# Fitting a minibinder to a Chlorella thioredoxin domain

This site poses a mixed chemical problem: a binder has to cover an exposed tryptophan and several prolines while also satisfying backbone groups and scattered charges. The target was a thioredoxin domain-containing protein from Chlorella, and the binder was a 63-residue helical miniprotein. All structures and binding outcomes here were computed, and none came from an assay.

Target sequence: MQAPQLVTPTPLADAAALADALQRDRLQVVELYADWAGPTQALPTFWRKVAMEHGGQLPLDLSTACYEKCHDAPALAGHSSTSQPKFLLFKGGKQVACVEGVDPPGLLAAVNKQLAAASGAAAAHRSSDSEEE

Starting binder: MEEPKRRMREAGFTDEEIEEMIEENKKEAERIAGLPNLEEAIEYFKGFIFGEYVIALLKELRQ

This is the structural model for those sequences.
């Protein structure tokens, strides 16, 4: 049995690190967290489930960013600090979804939608919960 | 707590996964209870699927 892979998000220390992460040609999922709280630790089972559904490896890049350290990043311009974590999904450097709080059903739906859309070039035209397949 | 579990099952989480995630949420409450700012901690957990359970636990841990 392979070792259960602990899914460990990549911490993004500042706006420059965030900008670098968003350049990658994969779905980027960024947890935006408040400094006082730190990144959530409530989702290891969630991310393991996603990895298991995709052959044992996450089909995306998972990162964390402290709002107070990254707030001047252009990618975060539409966001303000809240107590709750937000999970921002980016493709091609652009936000394509936002899931507020720790909401596994909503986050799974958003991730699956974007993974399906990553296979299709036209999905970016849809502004909401479109079907991909 | 039954409503959040139902939502998790409807989204395709197994009962084992749900139980593991409840424990992860409990640990999150324990971590956050060690930090200042109870009012912010309550707001933090209002966005959690198990938020009502976790907020009650947080108040116990801080009292």
């Amino acid at each position: 049995m392979q070792a259960p892979q602990l899914v460990t998000p990549t911490p993004l220390a500042d706006a420059a690190a965030l900008a670098d992460a968003l350049q990658r040609d994969r779905l980027q999922v960024v947890e935006l967290y408040a400094d006082w709280a730190g990144p959530t630790q409530a989702l290891p089972t969630f991310w393991r489930k996603v990895a298991m559904e995709h052959g044992g490896q996450l089909p995306l890049d998972l990162s964390t960013a402290c709002y107070e350290k990254c707030h001047d990043a252009p990618a975060l311009a539409g966001h303000s600090s809240t107590s709750q974590p937000k999970f921002l999904l980016f493709k091609g450097g652009k936000q394509v979804a936002c899931v507020e709080g720790v909401d596994p059903p909503g986050l799974l739906a958003a991730v699956n939608k974007q993974l399906a859309a990553a296979s299709g070039a036209a999905a970016a035209h849809r502004s909401s919960d479109s079907e991909e397949e | 707590m039954e409503e959040p579990k139902r939502r998790m099952r409807e989204a395709g989480f197994t009962d084992e996964e749900i139980e593991e995630m409840i424990e992860e949420n409990k640990k999150e409450a324990e971590r956050i209870a060690g930090l200042p700012n109870l009012e912010e901690a309550i707001e933090y957990f209002k966005g959690f699927i198990f938020g009502e359970y976790v907020i009650a636990l947080l108040k116990e841990l801080r009292q």

Each variant was compared with its parent, the best design up to that point. Substitutions always refer to the binder.

## The Trp36 face and the neighboring target loop

The first variant had aspartate in place of Glu40, a helix 3 residue that lay against target Trp36 and hydrogen-bonded to it. Predicted binding was essentially unchanged. Aspartate kept the contact without the hydrogen bond, suggesting that the bond contributed little.

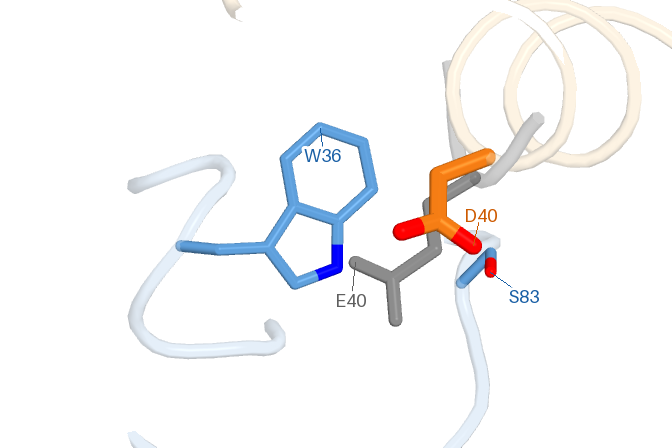
Aspartate in place of Glu40 near target Trp36 and Ser83, with the old side chain gray, the new one orange and target residues blue. Each close-up shows one of several predicted models, with close polar atoms joined by dashes; the text goes by what most predictions agree on, which may be fewer bonds.

On helix 2 came tryptophan in place of Glu24, which touched target Ala42, Pro44 and Thr45 and hydrogen-bonded to Thr45. This variant was predicted to bind about as tightly as the parent. The ring reached Ala42 and Pro44, but the bond to the Thr45 backbone disappeared and binder Met21 lost target Phe46, perhaps offsetting any benefit of bulk.

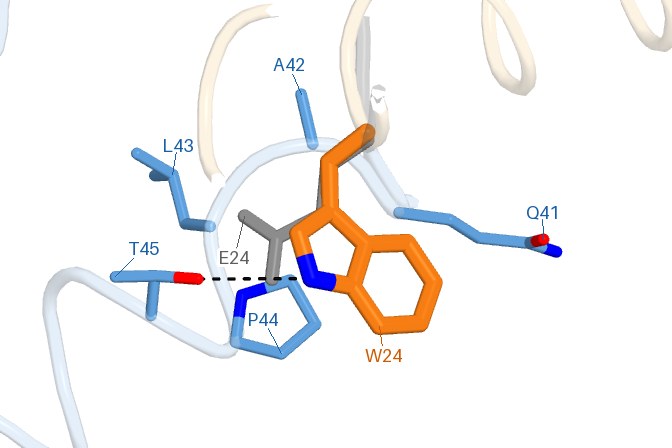
Tryptophan in place of Glu24, beside target Ala42, Pro44 and Thr45.

Aspartate in place of the same Glu24 also made no appreciable difference to predicted binding. It preserved the hydrogen bonds to target Thr45, although binder Glu20 lost its own. Position 24 seemed tolerant of very different sizes.

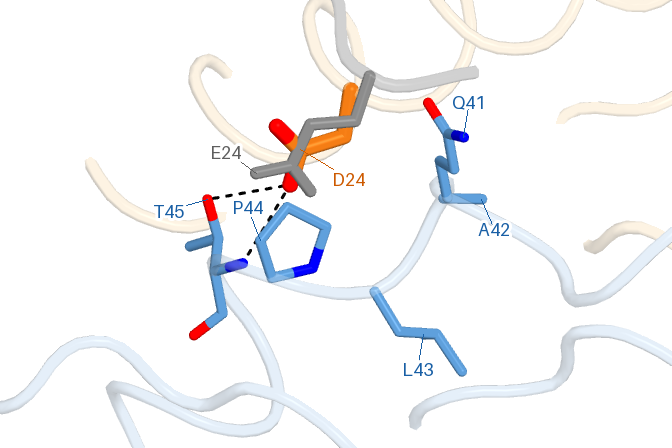
Aspartate in place of Glu24, beside target Ala42, Pro44 and Thr45.

Isoleucine in place of Arg31 changed a helix 2 residue that hydrogen-bonded to the backbone of target Ala37 and Pro39. The prediction held level. Isoleucine cannot donate such bonds and only grazed target Gln41, so they were probably dispensable, or offset by small gains elsewhere.

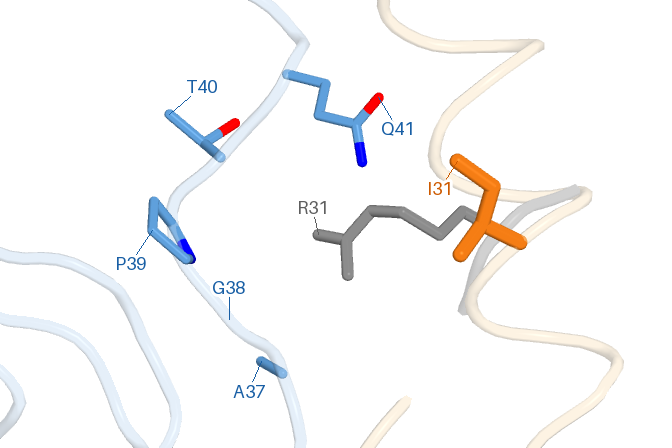
Isoleucine in place of Arg31, near target Ala37, Pro39 and Gln41.

A turn earlier, Glu28 touched target Thr40 and Ala42 and hydrogen-bonded to Thr40 and the Gln41 backbone. With asparagine in place of Glu28, the design was predicted to bind more weakly. The hydrogen bonds survived, but the Ala42 contact was lost. That loss may have mattered, or a neutral amide may have accepted the bonds less well than a carboxylate.

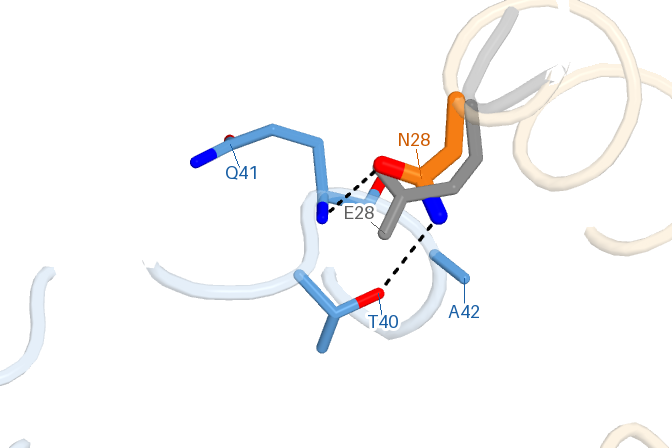
Asparagine in place of Glu28, facing target Thr40, Gln41 and Ala42.

The next variant combined aspartate in place of Glu28, at that same loop, with isoleucine in place of Glu40, against target Trp36. It was neither a better nor a poorer predicted binder. Asp28 retained the hydrogen bonds and the Ala42 contact, while Ile40 rested on Trp36. Since aspartate and asparagine are similar in size, this hinted that charge mattered at 28, though the second substitution clouded the comparison.

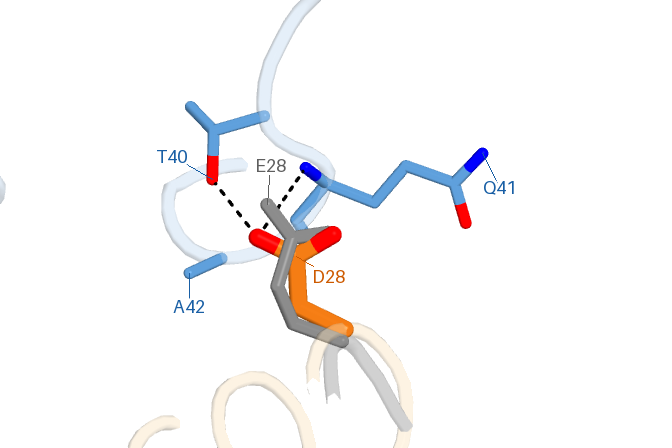
Aspartate in place of Glu28, facing target Thr40, Gln41 and Ala42.

Alanine in place of Glu40 trimmed that neighbor of target Trp36 to a methyl group. Predicted binding stayed about the same. Alanine still touched the ring, and even the loss of binder Arg7's salt bridge to target Asp103 carried no evident cost.

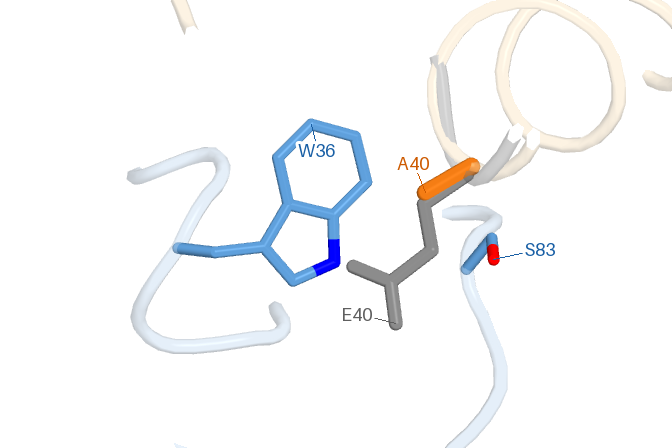
Alanine in place of Glu40, near target Trp36 and Ser83.

## Around the rim and along the Val102 segment

Lysine in place of Arg31, the partner of the target's Ala37 and Pro39 backbone, came with arginine in place of Phe48, a loop residue lying against target Val102. The pair was predicted to bind much like the parent. Lys31 kept the Ala37 bond, and the new arginine still touched Val102. However, binder Gly47 and Ile49 lost their backbone bonds to Val102, and the Arg7 salt bridge vanished. The contacts did not explain why this cost so little.

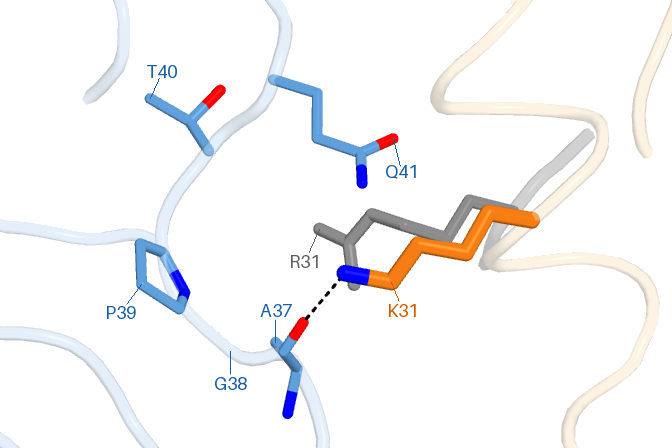
Lysine in place of Arg31, near target Ala37, Pro39 and Gln41.

Helix 2 then received histidine in place of Glu20, which bonded to target Thr45 and formed a salt bridge with target Arg48, and alanine in place of Ile32, which touched target Trp36 and Ala37. Again the prediction hardly moved. His20 merely rested on Thr45 and Ala32 no longer reached the target, suggesting that neither original side chain was essential.

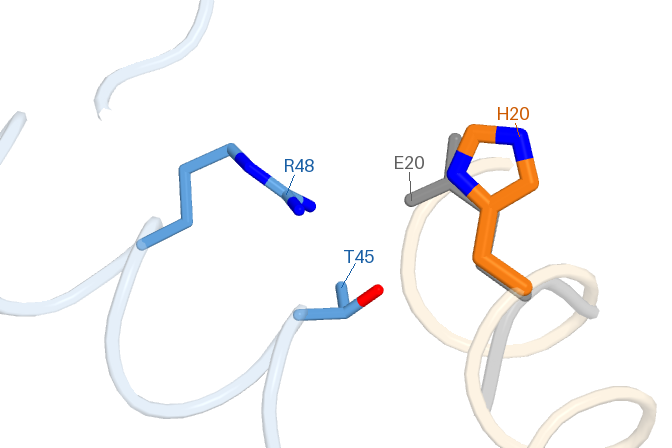
Histidine in place of Glu20, near target Thr45 and Arg48.

Leucine in place of Glu43 altered a helix 3 residue whose backbone hydrogen-bonded to target Gln84. The result was a comparable predicted binder. The bond persisted, as was reasonable for one that did not involve the side chain.

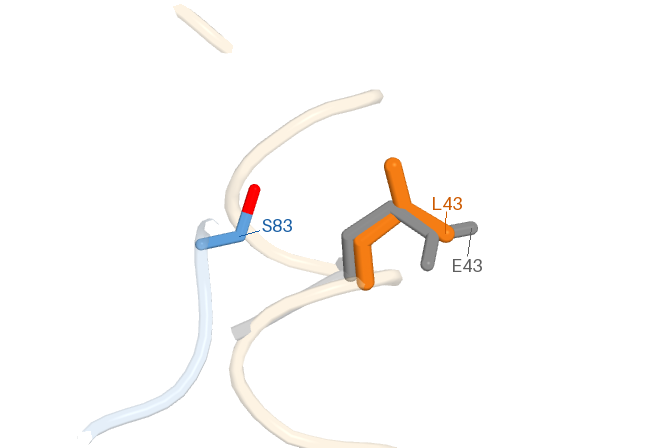
Leucine in place of Glu43, near target Ser83.

Next was leucine in place of Ile49, a loop residue that paired its backbone with target Val102 and lay against target Pro104 and Pro105. This variant was predicted to bind more tightly and became the parent. Its contacts were the same, so they did not explain the gain. Leucine branches farther from the backbone, which may have suited the loop or the proline surface better.

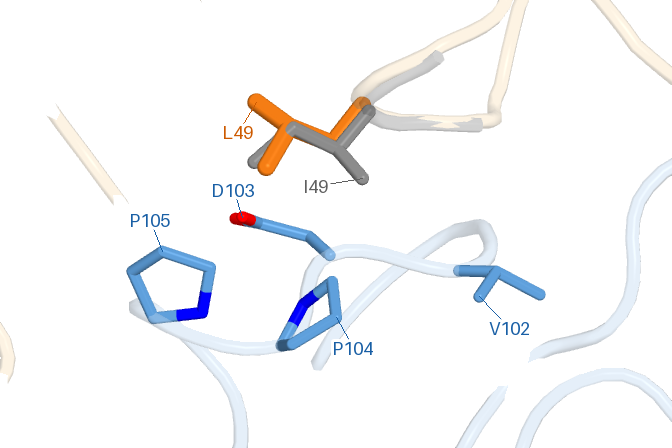
Leucine in place of Ile49, beside target Val102, Asp103, Pro104 and Pro105.

## Helix 3 and its neighbors

In the new parent, Glu40 touched target Trp36 without a hydrogen bond. Methionine in place of Glu40 left predicted binding where it was. It too lay against the ring, supporting the view that this position had little chemical preference.

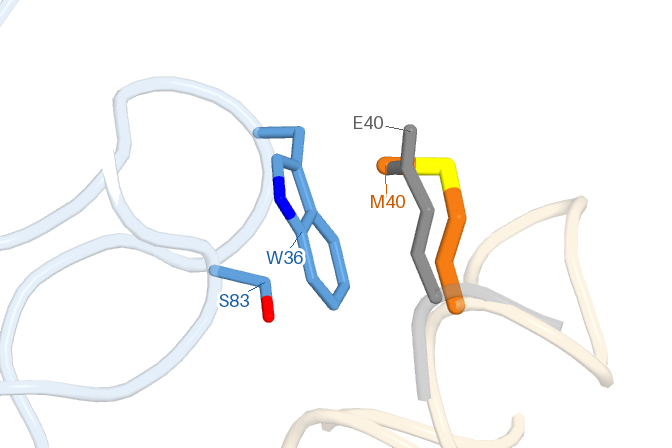
Methionine in place of Glu40, near target Trp36 and Ser83.

Glutamine in place of Arg31, which now bonded only to the target's Ala37 backbone, gave an equivalent predicted binder. Glutamine hydrogen-bonded to target Gln41 instead, and binder Ile32 lost target Ala37. No particular interaction at 31 seemed necessary.

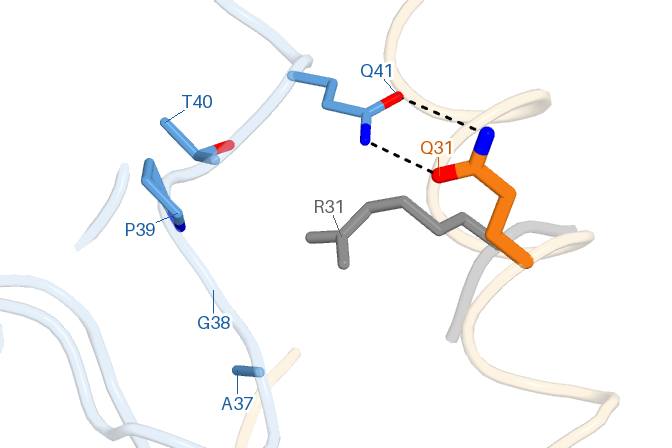
Glutamine in place of Arg31, near target Ala37 and Gln41.

Leucine in place of Glu43, which contacted target Ser83 and Gln84, was then combined with lysine in place of Leu49, over the target's Pro104 and Pro105. The variant was predicted to bind far more weakly. Leu43 only brushed its neighbors. Lys49 kept the backbone bond and formed a salt bridge with target Asp103, but it lost Pro104, and binder Arg7 lost Asp103. Because Leu43 alone had been neutral in the earlier parent, the likelier cause was a charge intruding on a nonpolar patch.

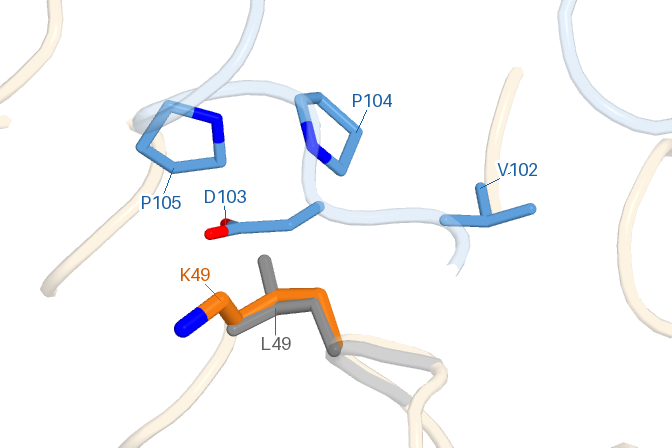
Lysine in place of Leu49, beside target Asp103, Pro104 and Pro105.

Another pair on helix 3 was valine in place of Tyr44, which covered target Trp36, Ala37 and Pro85, and histidine in place of Lys46, which skimmed target Gln84. This was a much poorer predicted binder. Val44 touched Trp36 and Ser83 but not Ala37 or Pro85, binder Ile32 lost Trp36, and His46 remained marginal. Removing the aromatic ring plausibly left a gap, although neither substitution was tested alone.

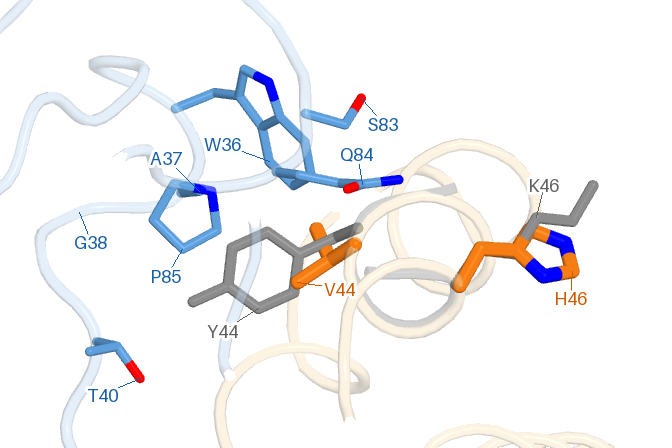
Valine in place of Tyr44 and histidine in place of Lys46, near target Trp36, Ala37, Gln84 and Pro85.

## Helix 4 and the loop before helix 3

Leucine in place of Tyr53 and glutamine in place of Val54 changed helix 4 residues that made no lasting contact with the target. Together they gave a better predicted binder, and both were carried forward. Neither new residue engaged the target either. Both favor helices, so they may have steadied the binder's fold, but their separate contributions were unknown.

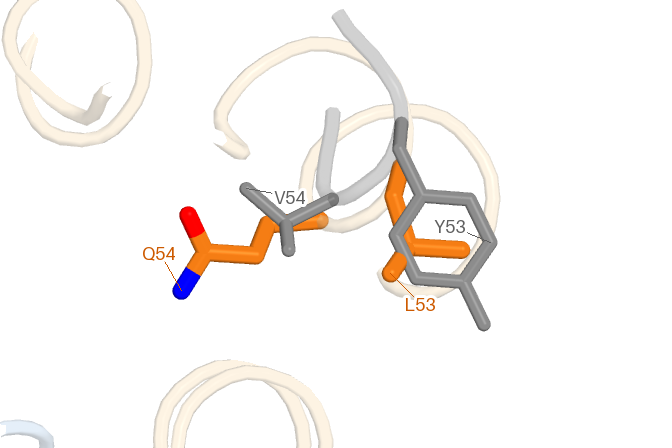
Leucine in place of Tyr53 and glutamine in place of Val54, with no target residue close enough to draw.

Asparagine in place of Gly34, a loop residue clear of the target, had no real effect on predicted binding. It also stayed clear, and the loop apparently accommodated it.

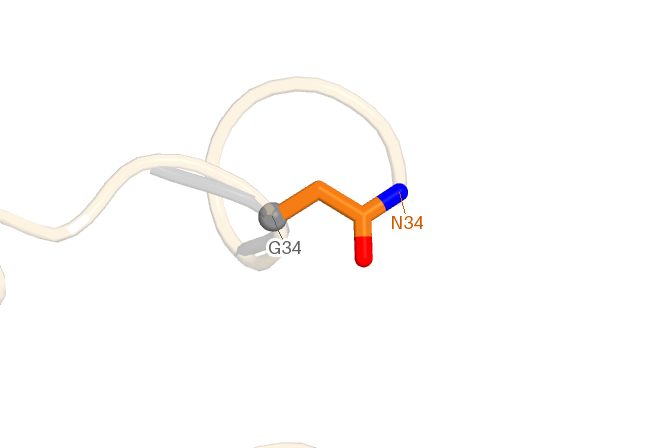
Asparagine in place of Gly34, with no target residue close enough to draw.

In the same loop came threonine in place of Asn37, which likewise had no persistent target contact. The design was predicted to bind more tightly, and the substitution was kept. Thr37 stayed off the target, but binder Pro36 now met target Trp36 while Glu40 left it, and Tyr44 added contacts with target Ser83 and Gln84. A subtle repositioning of the loop and helix 3 may have been responsible.

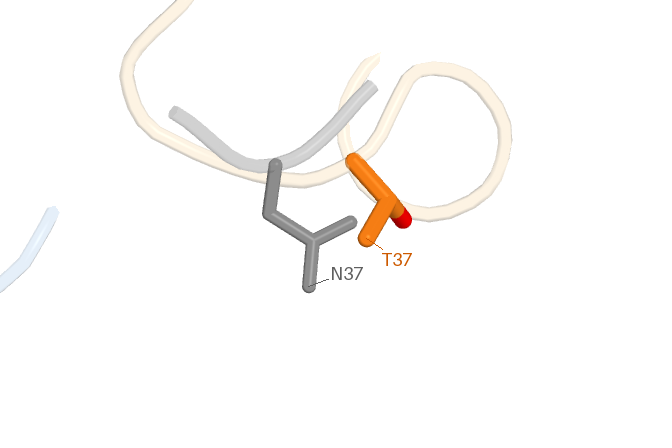
Threonine in place of Asn37, with no target residue close enough to draw.

## The whole interface

The best design carried Thr37, Leu49, Leu53 and Gln54. It was predicted to bind far more tightly than the starting binder, with a confidently modelled interface.

Final binder: MEEPKRRMREAGFTDEEIEEMIEENKKEAERIAGLPTLEEAIEYFKGFLFGELQIALLKELRQ

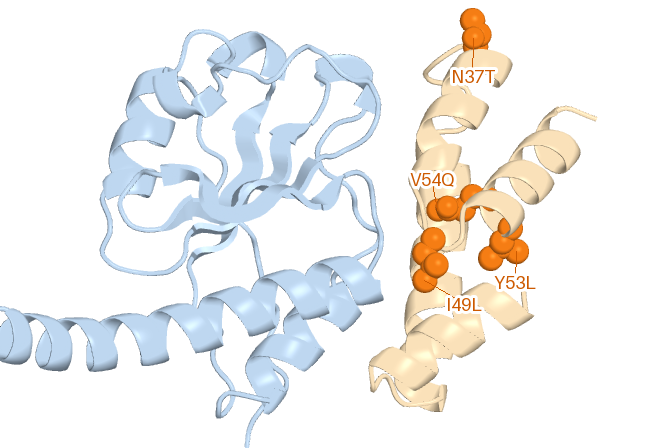
The final complex, with the target pale blue, the binder pale orange and side chains that differ from the start as orange spheres.

The predictions favored a nonpolar residue at binder position 49, leucine over isoleucine, covering target Pro104 and Pro105 while its backbone paired with Val102. They also appeared to favor a large ring at 44, across target Trp36, Ala37 and Pro85, and a carboxylate at 28, facing target Thr40 to Ala42. Binder Met8, Phe13 and Met21 supplied further nonpolar contact around target Pro104, but were never varied.

Binder positions 24, 31 and 40 tolerated varied chemistry, whereas changes off the interface, at 37 and the 53–54 pair, improved predicted binding. The choices to avoid were asparagine at 28 and, on the evidence of paired substitutions, a small side chain at 44 or lysine at 49, even when that lysine gained a salt bridge.